The target is a hydantoin racemase from Pseudomonadota, possibly a single domain of it. Its site combines a largely hydrophobic helical surface with loops from near both ends of the chain.

Target sequence: MDYPVVGLAETGMLTACMVGKRFSIVSFARALAPWYRETVEWHQLVDRLASIRMPDTDFSNINDVQTEMQTTLVALAQSAVTEDQADVIVFGGAPLSGLVKEVIKEIPVPVIDCAAAAVMQLETLIRLQLRRPVAGTFRRPPAKPSTGLTSELARRIGHQDN

Starting minibinder, 68 residues: DRREEVQELYALVNYLHERYPDNPKAQRYKRQADALYDQFKKNPSPKDLDRYADEMFDIIIRMIKDVN

In silico complex, binder last:
Amino acid sequence: MDYPVVGLAETGMLTACMVGKRFSIVSFARALAPWYRETVEWHQLVDRLASIRMPDTDFSNINDVQTEMQTTLVALAQSAVTEDQADVIVFGGAPLSGLVKEVIKEIPVPVIDCAAAAVMQLETLIRLQLRRPVAGTFRRPPAKPSTGLTSELARRIGHQDN
Amino acid sequence: DRREEVQELYALVNYLHERYPDNPKAQRYKRQADALYDQFKKNPSPKDLDRYADEMFDIIIRMIKDVN
Repeated sequence: MDYPVVGLAETGMLTACMVGKRFSIVSFARALAPWYRETVEWHQLVDRLASIRMPDTDFSNINDVQTEMQTTLVALAQSAVTEDQADVIVFGGAPLSGLVKEVIKEIPVPVIDCAAAAVMQLETLIRLQLRRPVAGTFRRPPAKPSTGLTSELARRIGHQDN
Repeated sequence: DRREEVQELYALVNYLHERYPDNPKAQRYKRQADALYDQFKKNPSPKDLDRYADEMFDIIIRMIKDVN
């Protein structure tokens, strides 16, 4: 199967660029901030980036993760709008899948769910019958560092509704 | 190395499963993805990372085609 692989951050940022002029990335792990910066640069979107915001501390308590994470990320998103002049918020990372619908009313600009954007972009590519190029210079974005924490948090968030 | 790509692709499976909670095809693909992800967790060898990512992506494409 040779359909293009799309990245969560890639589709989130590209979707944000269709909606507003400047976007901010809000995510949950400070170790990922350099990777988000590299990814923005790789996609040549630095002029569209308002800011990258991360919490001061990592989330480690599984029993409080959903509520504490939502409150912290909403506050970061609101600060990105008021202090960094973001027109759009991108919640970065697989563990934040589904968060947007829970918090969208608390944030006064459009908010992108990267998992939703990636799925819908894949649907569009399939319907347009677009496949990977067999020529040209397409290259993959920089590899995201493995933190272990991101994987563990994603697994815990994915199981919370069970 | 594609370790994080496997993790992100699995998150897309979870998104699709949650979006179609009553769809039996989505449930079957979720179970296939869970089994693949368990293999990845037990043996995250660089040699196998391409296979895990490619198989997870195939599951996602089939989920999208079959639940629409």

Binder helix 1 initially lies against target Leu8, Ala94 and the helix around Val119, while helix 3 covers target Tyr3, Val5, Leu122 and Ile126. All structures here are predicted, and changes in binding are a computational model's assessment of them, not measurements. Each mutant is compared with the parent sequence, the best binder up to that point.

## Mutant 1: Asp1→Ser

Asp1→Ser leaves predicted binding about the same. The binder's terminal aspartate has no steady partner, and serine only grazes target Gln160 in a shifted pose. The parent sequence stays.

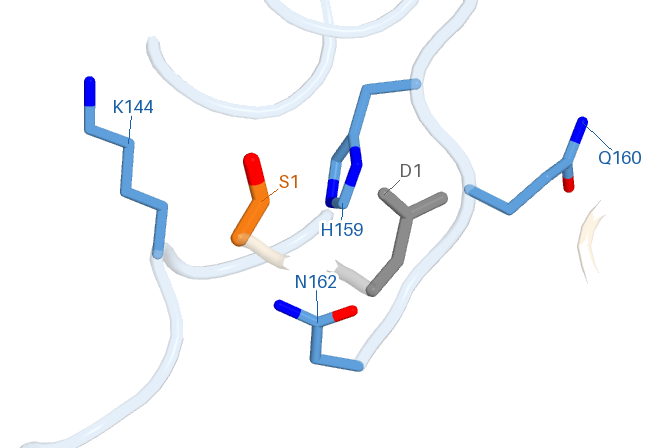
Asp1→Ser near target Lys144 and Gln160, with the old binder overlaid on the new pose, the old side chain gray, the new one orange and target residues blue. The close-ups each come from a single predicted structure, whose polar contacts are dashed; the text counts only contacts that most of the models share.

## Mutant 2: Glu4→His

Glu4→His ranks level with the parent sequence and is not kept. The helix 1 glutamate only brushes target Lys144 and Pro145, so little seems lost when the pose shifts and histidine finds no lasting contact.

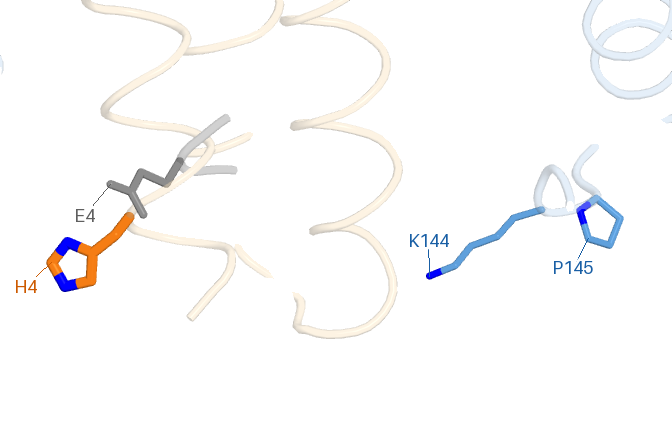
Glu4→His beside target Lys144 and Pro145.

## Mutant 3: Four positions in helix 3

Phe57→Arg + Ile60→Gln + Ile61→Met + Ile64→Asn is predicted to destabilize the complex. The original residues cover target Tyr3, Val5, Leu122, Glu123 and Ile126. The mutant cannot be placed reliably, but a more polar face plausibly suits this mostly hydrophobic patch poorly.

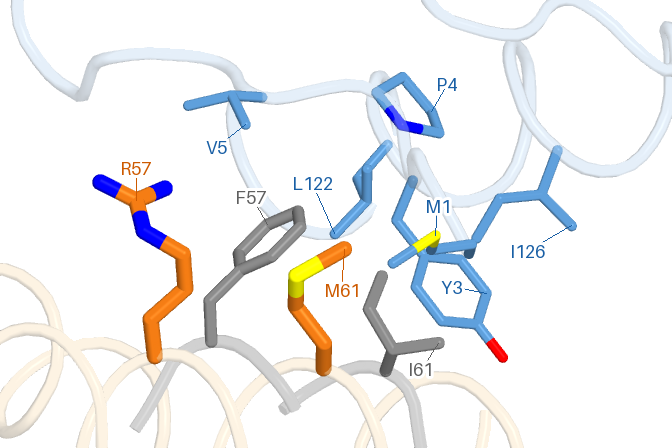
Phe57→Arg and Ile61→Met with target Tyr3, Val5, Leu122 and Ile126.

## Mutant 4: Phe57→Tyr

Phe57→Tyr makes no clear difference by the score. Like phenylalanine, tyrosine rests on target Val5 and Leu122, but it trades packing against Tyr3 for hydrogen bonds to the backbone of target Pro4 and Val6. The pose shifts, and gains and losses may cancel. Phenylalanine stays.

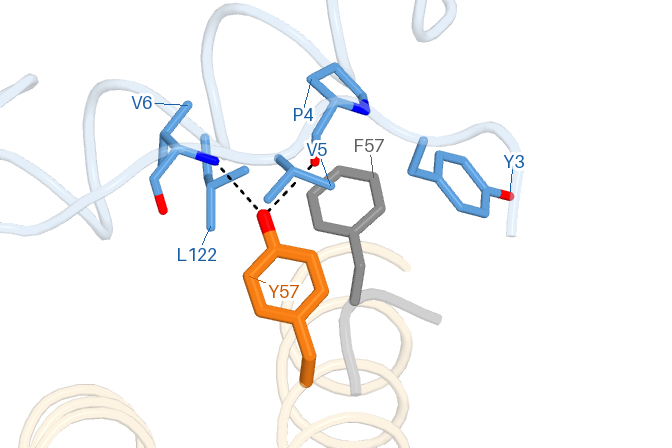
Phe57→Tyr with target Tyr3, Pro4, Val5, Val6 and Leu122.

## Mutant 5: Ile64→Leu

With Ile64→Leu, predicted binding is weaker. The helix 3 isoleucine sits against target Leu122 and Glu123. Leucine is equally large but branches farther from the backbone, so shape may matter, although the mutant's placement is too uncertain to tell.

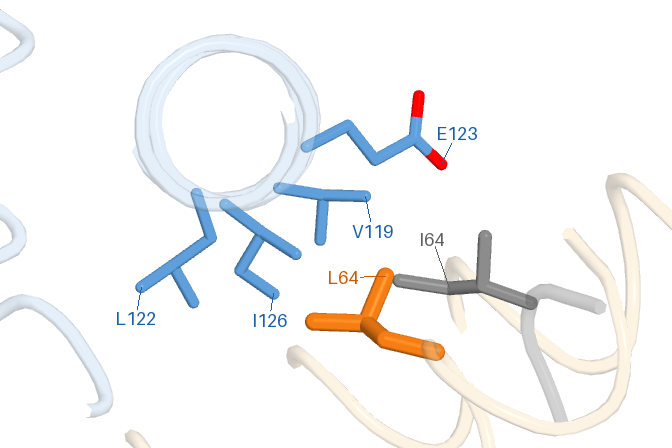
Ile64→Leu with target Leu122, Glu123 and Ile126.

## Mutant 6: Four positions in helix 1

Glu5→Leu + Tyr15→Trp + Leu16→Ile + Glu18→Tyr ranks worse. In the parent sequence, Glu5 forms a salt bridge with target Arg140, Tyr15 lies over target Ala115, Ala116 and Val119, and Leu16 also touches that valine. Lost charge pairing or a bulkier ring could be responsible, but no dependable pose emerges to show it.

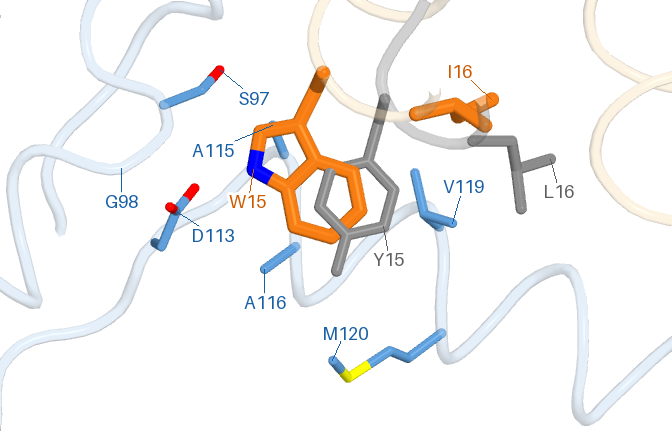
Tyr15→Trp and Leu16→Ile with target Ala115, Ala116 and Val119.

## Mutant 7: Lys65→Tyr

The Lys65→Tyr mutant is predicted to bind more weakly. The helix 3 lysine both lies against target Tyr3 and hydrogen-bonds to it. A rigid ring may be unable to do both, though the new contacts are unresolved.

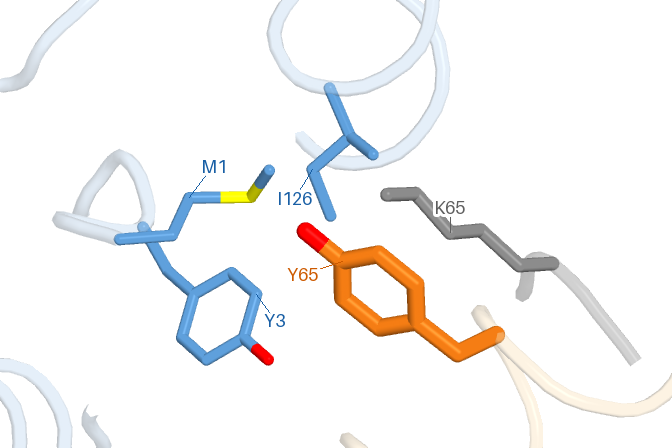
Lys65→Tyr with target Met1, Tyr3 and Ile126.

## Mutant 8: Phe57→His

Phe57→His is predicted to stabilize the complex and enters the parent sequence. Histidine gives up target Leu122, keeps Tyr3 and Val5, and hydrogen-bonds to the Pro4 backbone. Binder Ile61 takes up target Leu122, while binder Leu16 leaves target Val119. Tyrosine also bonds to this backbone without benefit, so the advantage may lie in a smaller polar ring doing so while preserving the pose and the contact with target Tyr3.

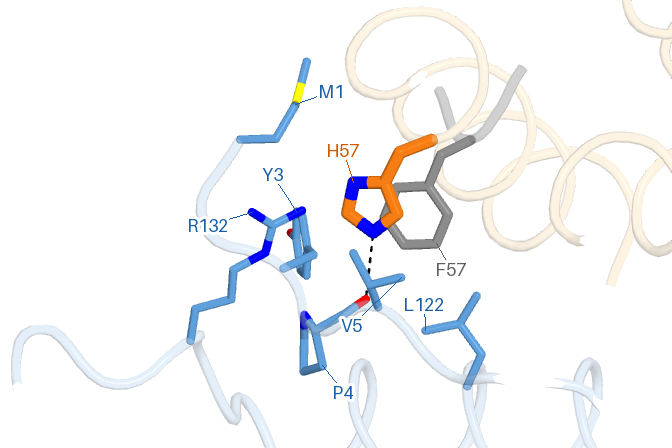
Phe57→His with target Tyr3, Pro4, Val5 and Leu122.

## Mutant 9: Positions 9, 12, 57 and 59

Leu9→Val + Leu12→Ile + His57→Phe + Ile59→Leu is far inferior by the score, and its pose is uncertain. Binder Leu9 and Ile59 have no steady target contacts, whereas Leu12 nestles among target Leu8, Ala115, Ala118 and Val119. Reverting His57 probably costs something, and reshaping Leu12 may add to it.

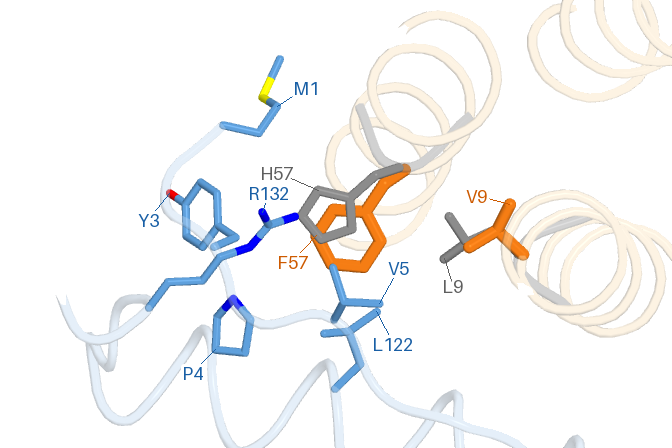
His57→Phe and Leu9→Val, overlaid on the earlier pose, with target Tyr3, Pro4, Val5 and Leu122.

## Mutant 10: Leu12→Met

With Leu12→Met, predicted binding is much stronger, and the mutation is carried forward. This helix 1 position keeps target Leu8, Ala118 and Val119 but exchanges Ala115 for Leu122. Methionine's longer, unbranched chain probably reaches across this hydrophobic surface more comfortably than leucine can.

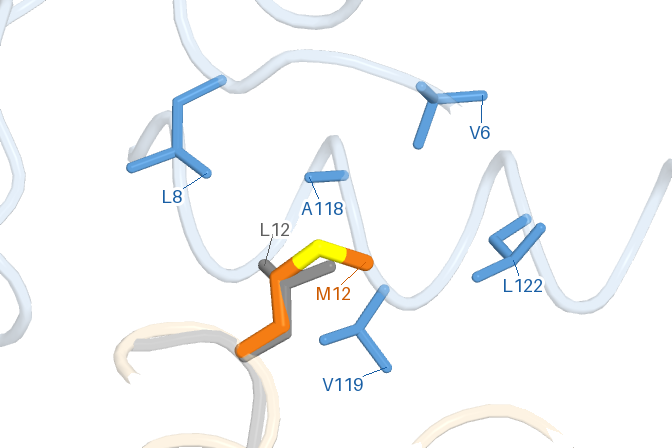
Leu12→Met with target Leu8, Ala118, Val119 and Leu122, the old binder overlaid on the new pose.

## Mutant 11: Asp1→Ser revisited

On the updated parent sequence, Asp1→Ser again ranks about the same and is set aside. Ser1 gains a backbone-to-backbone hydrogen bond with target Lys144, and binder Glu4 bonds to target Trp35. The added contacts bring no evident benefit.

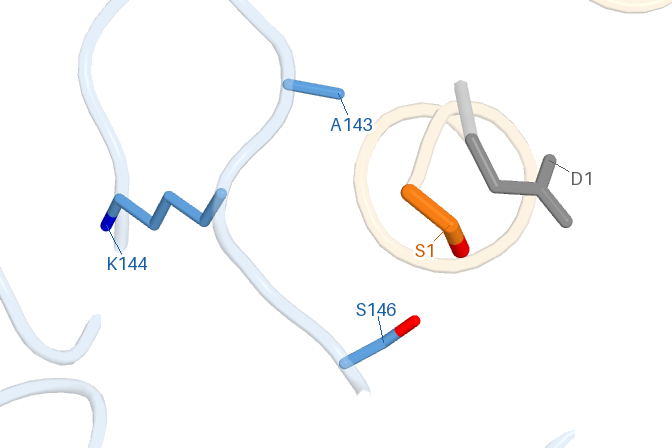
Asp1→Ser with target Ala143, Lys144 and Ser146.

## Mutant 12: Positions 8, 19, 57 and 65

Glu8→Phe + Arg19→Lys + His57→Phe + Lys65→Arg ranks far worse. Binder Phe8 adds packing against target Cys114, Ala115 and Ala118, and Lys19 forms a salt bridge with target Glu123. However, the bonds from Glu8 and His57 to the target backbone at Leu8 and Pro4 vanish, the pose shifts, and Met12 loses target Leu8 and Leu122. These losses appear to outweigh the gains.

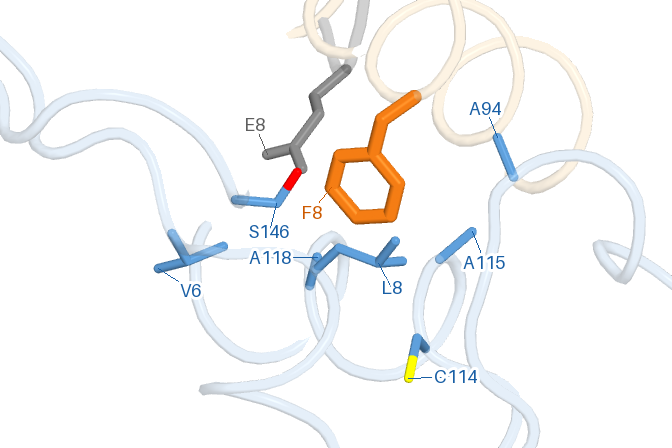
Glu8→Phe with target Leu8, Cys114, Ala115 and Ala118.

## Mutant 13: Glu8→Lys

Glu8→Lys is predicted to destabilize the complex greatly. Lysine still touches target Leu8 but loses the hydrogen bond to its backbone, and binder Tyr15 trades target Ala115 for Met120. A carboxylate can accept a bond from a backbone amide and lysine's amino group cannot, which likely explains the drop.

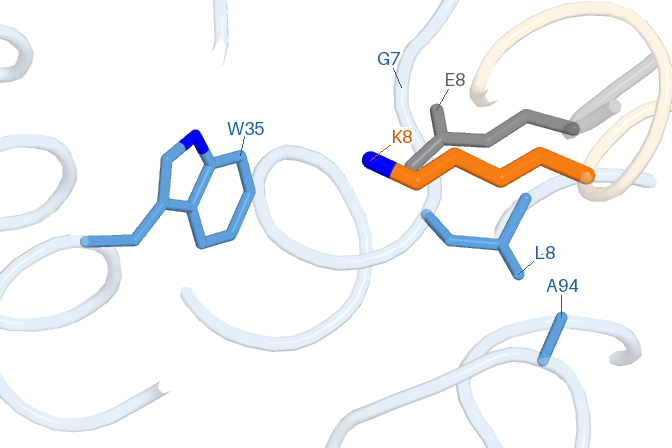
Glu8→Lys with target Gly7, Leu8, Trp35 and Ala94.

## Mutant 14: Positions 12, 23, 48 and 57

Met12→Leu + Asn23→Ser + Asp48→Asn + His57→Phe is predicted to bind far more weakly. Binder positions 23 and 48 make no steady target contact before or after, so undoing two earlier gains is the likelier cause. The pose shifts, position 12 retreats from target Leu122, and the bonds to the target backbone at Pro4 and Leu8 disappear.

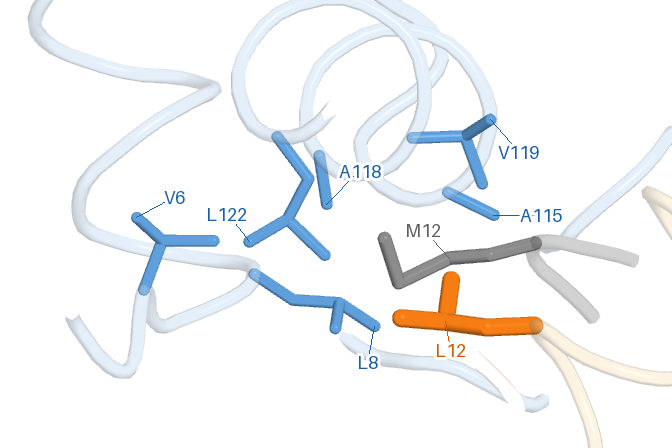
Met12→Leu with target Leu8, Ala115, Val119 and Leu122.

## Mutant 15: Positions 4, 8, 15 and 64

For Glu4→Asp + Glu8→Tyr + Tyr15→Phe + Ile64→Val, predicted binding is much weaker. All the replaced residues touch the target, including Glu4, now paired with target Lys144. Losing the Glu8 carboxylate is a reasonable suspect, but without a trustworthy pose the effects remain unclear.

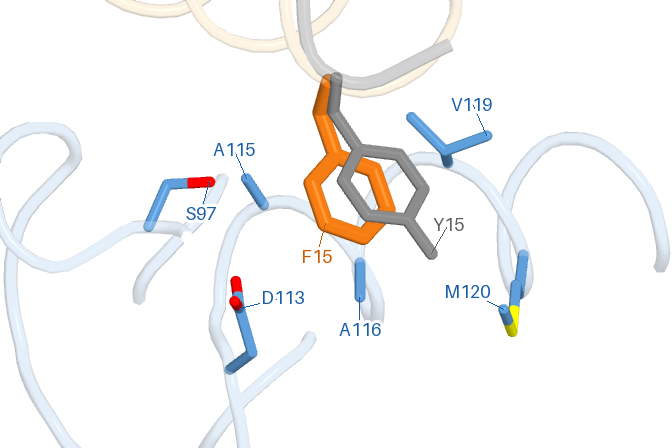
Tyr15→Phe, overlaid on the earlier pose, with target Ala115, Ala116 and Val119.

## Mutant 16: Positions 1, 4, 8 and 27

Asp1→Ser + Glu4→Met + Glu8→Asp + Gln27→Arg is superior by the score and becomes the parent sequence. Met4 replaces the salt bridge to target Lys144 with hydrophobic packing against target Trp35 and Leu149. Asp8 retains the bond to the target Leu8 backbone. Binder Gln7 gains a bond to the target Ala154 backbone, and binder Ala11 and Met12 reach target Leu8 and Val6, respectively.

Ser1 is neutral alone and Arg27 has no steady target contact, so positions 4 and 8 are the likelier contributors, though neither mutation is tested separately.

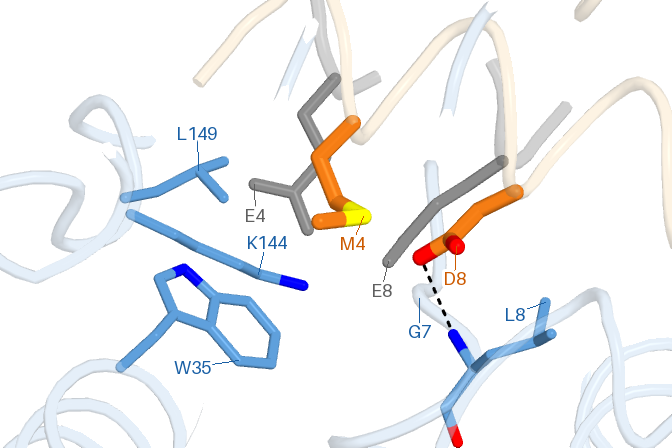
Glu4→Met and Glu8→Asp with target Leu8, Trp35, Lys144 and Leu149.

## Mutant 17: Asp8→Met

Asp8→Met ranks far worse. Methionine lies against target Val6, Gly7 and Leu8 but forfeits the backbone hydrogen bond. Binder Glu5, Ala11 and Met12 also lose target Val5, Leu8 and Val6, respectively. As with lysine, packing apparently cannot replace the carboxylate.

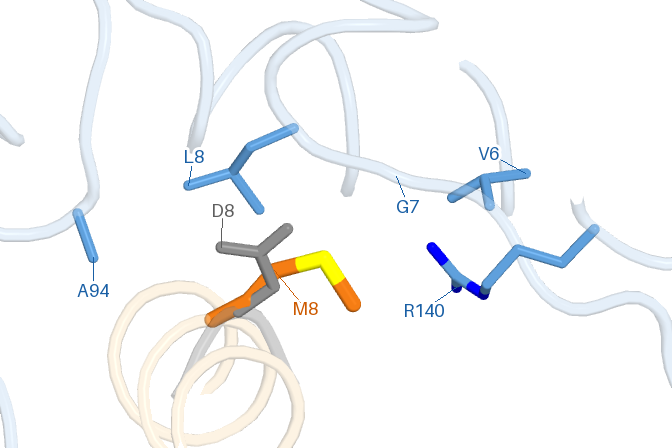
Asp8→Met with target Val6, Gly7 and Leu8.

## What the predictions favor

Mutant 16 is the best design, ranking far better than the start with a confidently predicted interface. It carries Asp1→Ser + Glu4→Met + Glu8→Asp + Leu12→Met + Gln27→Arg + Phe57→His.

Final sequence: SRRMEVQDLYAMVNYLHERYPDNPKARRYKRQADALYDQFKKNPSPKDLDRYADEMHDIIIRMIKDVN

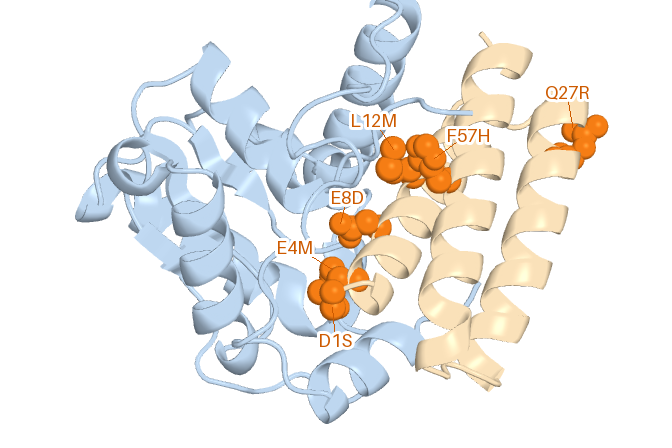
The final complex, with the target pale blue, the binder pale orange and side chains that differ from the start as orange spheres.

The predictions favor hydrophobic packing anchored by hydrogen bonds to the target's N-terminal backbone. On binder helix 1, that means an acidic residue at position 8 to bond with target Leu8, and a flexible methionine at 12 spanning target Leu8 to Leu122. Met4 against target Trp35 and Tyr15 over target Val119 also fit, though their individual worth is untested. On helix 3, the preferred residues are histidine at 57 for the target Pro4 backbone, isoleucines at 60, 61 and 64 around target Leu122, and lysine at 65 for target Tyr3.

The predictions argue against basic or hydrophobic residues at position 8, a return to leucine at 12, leucine at 64, tyrosine at 65, and a broadly polar contact face on helix 3.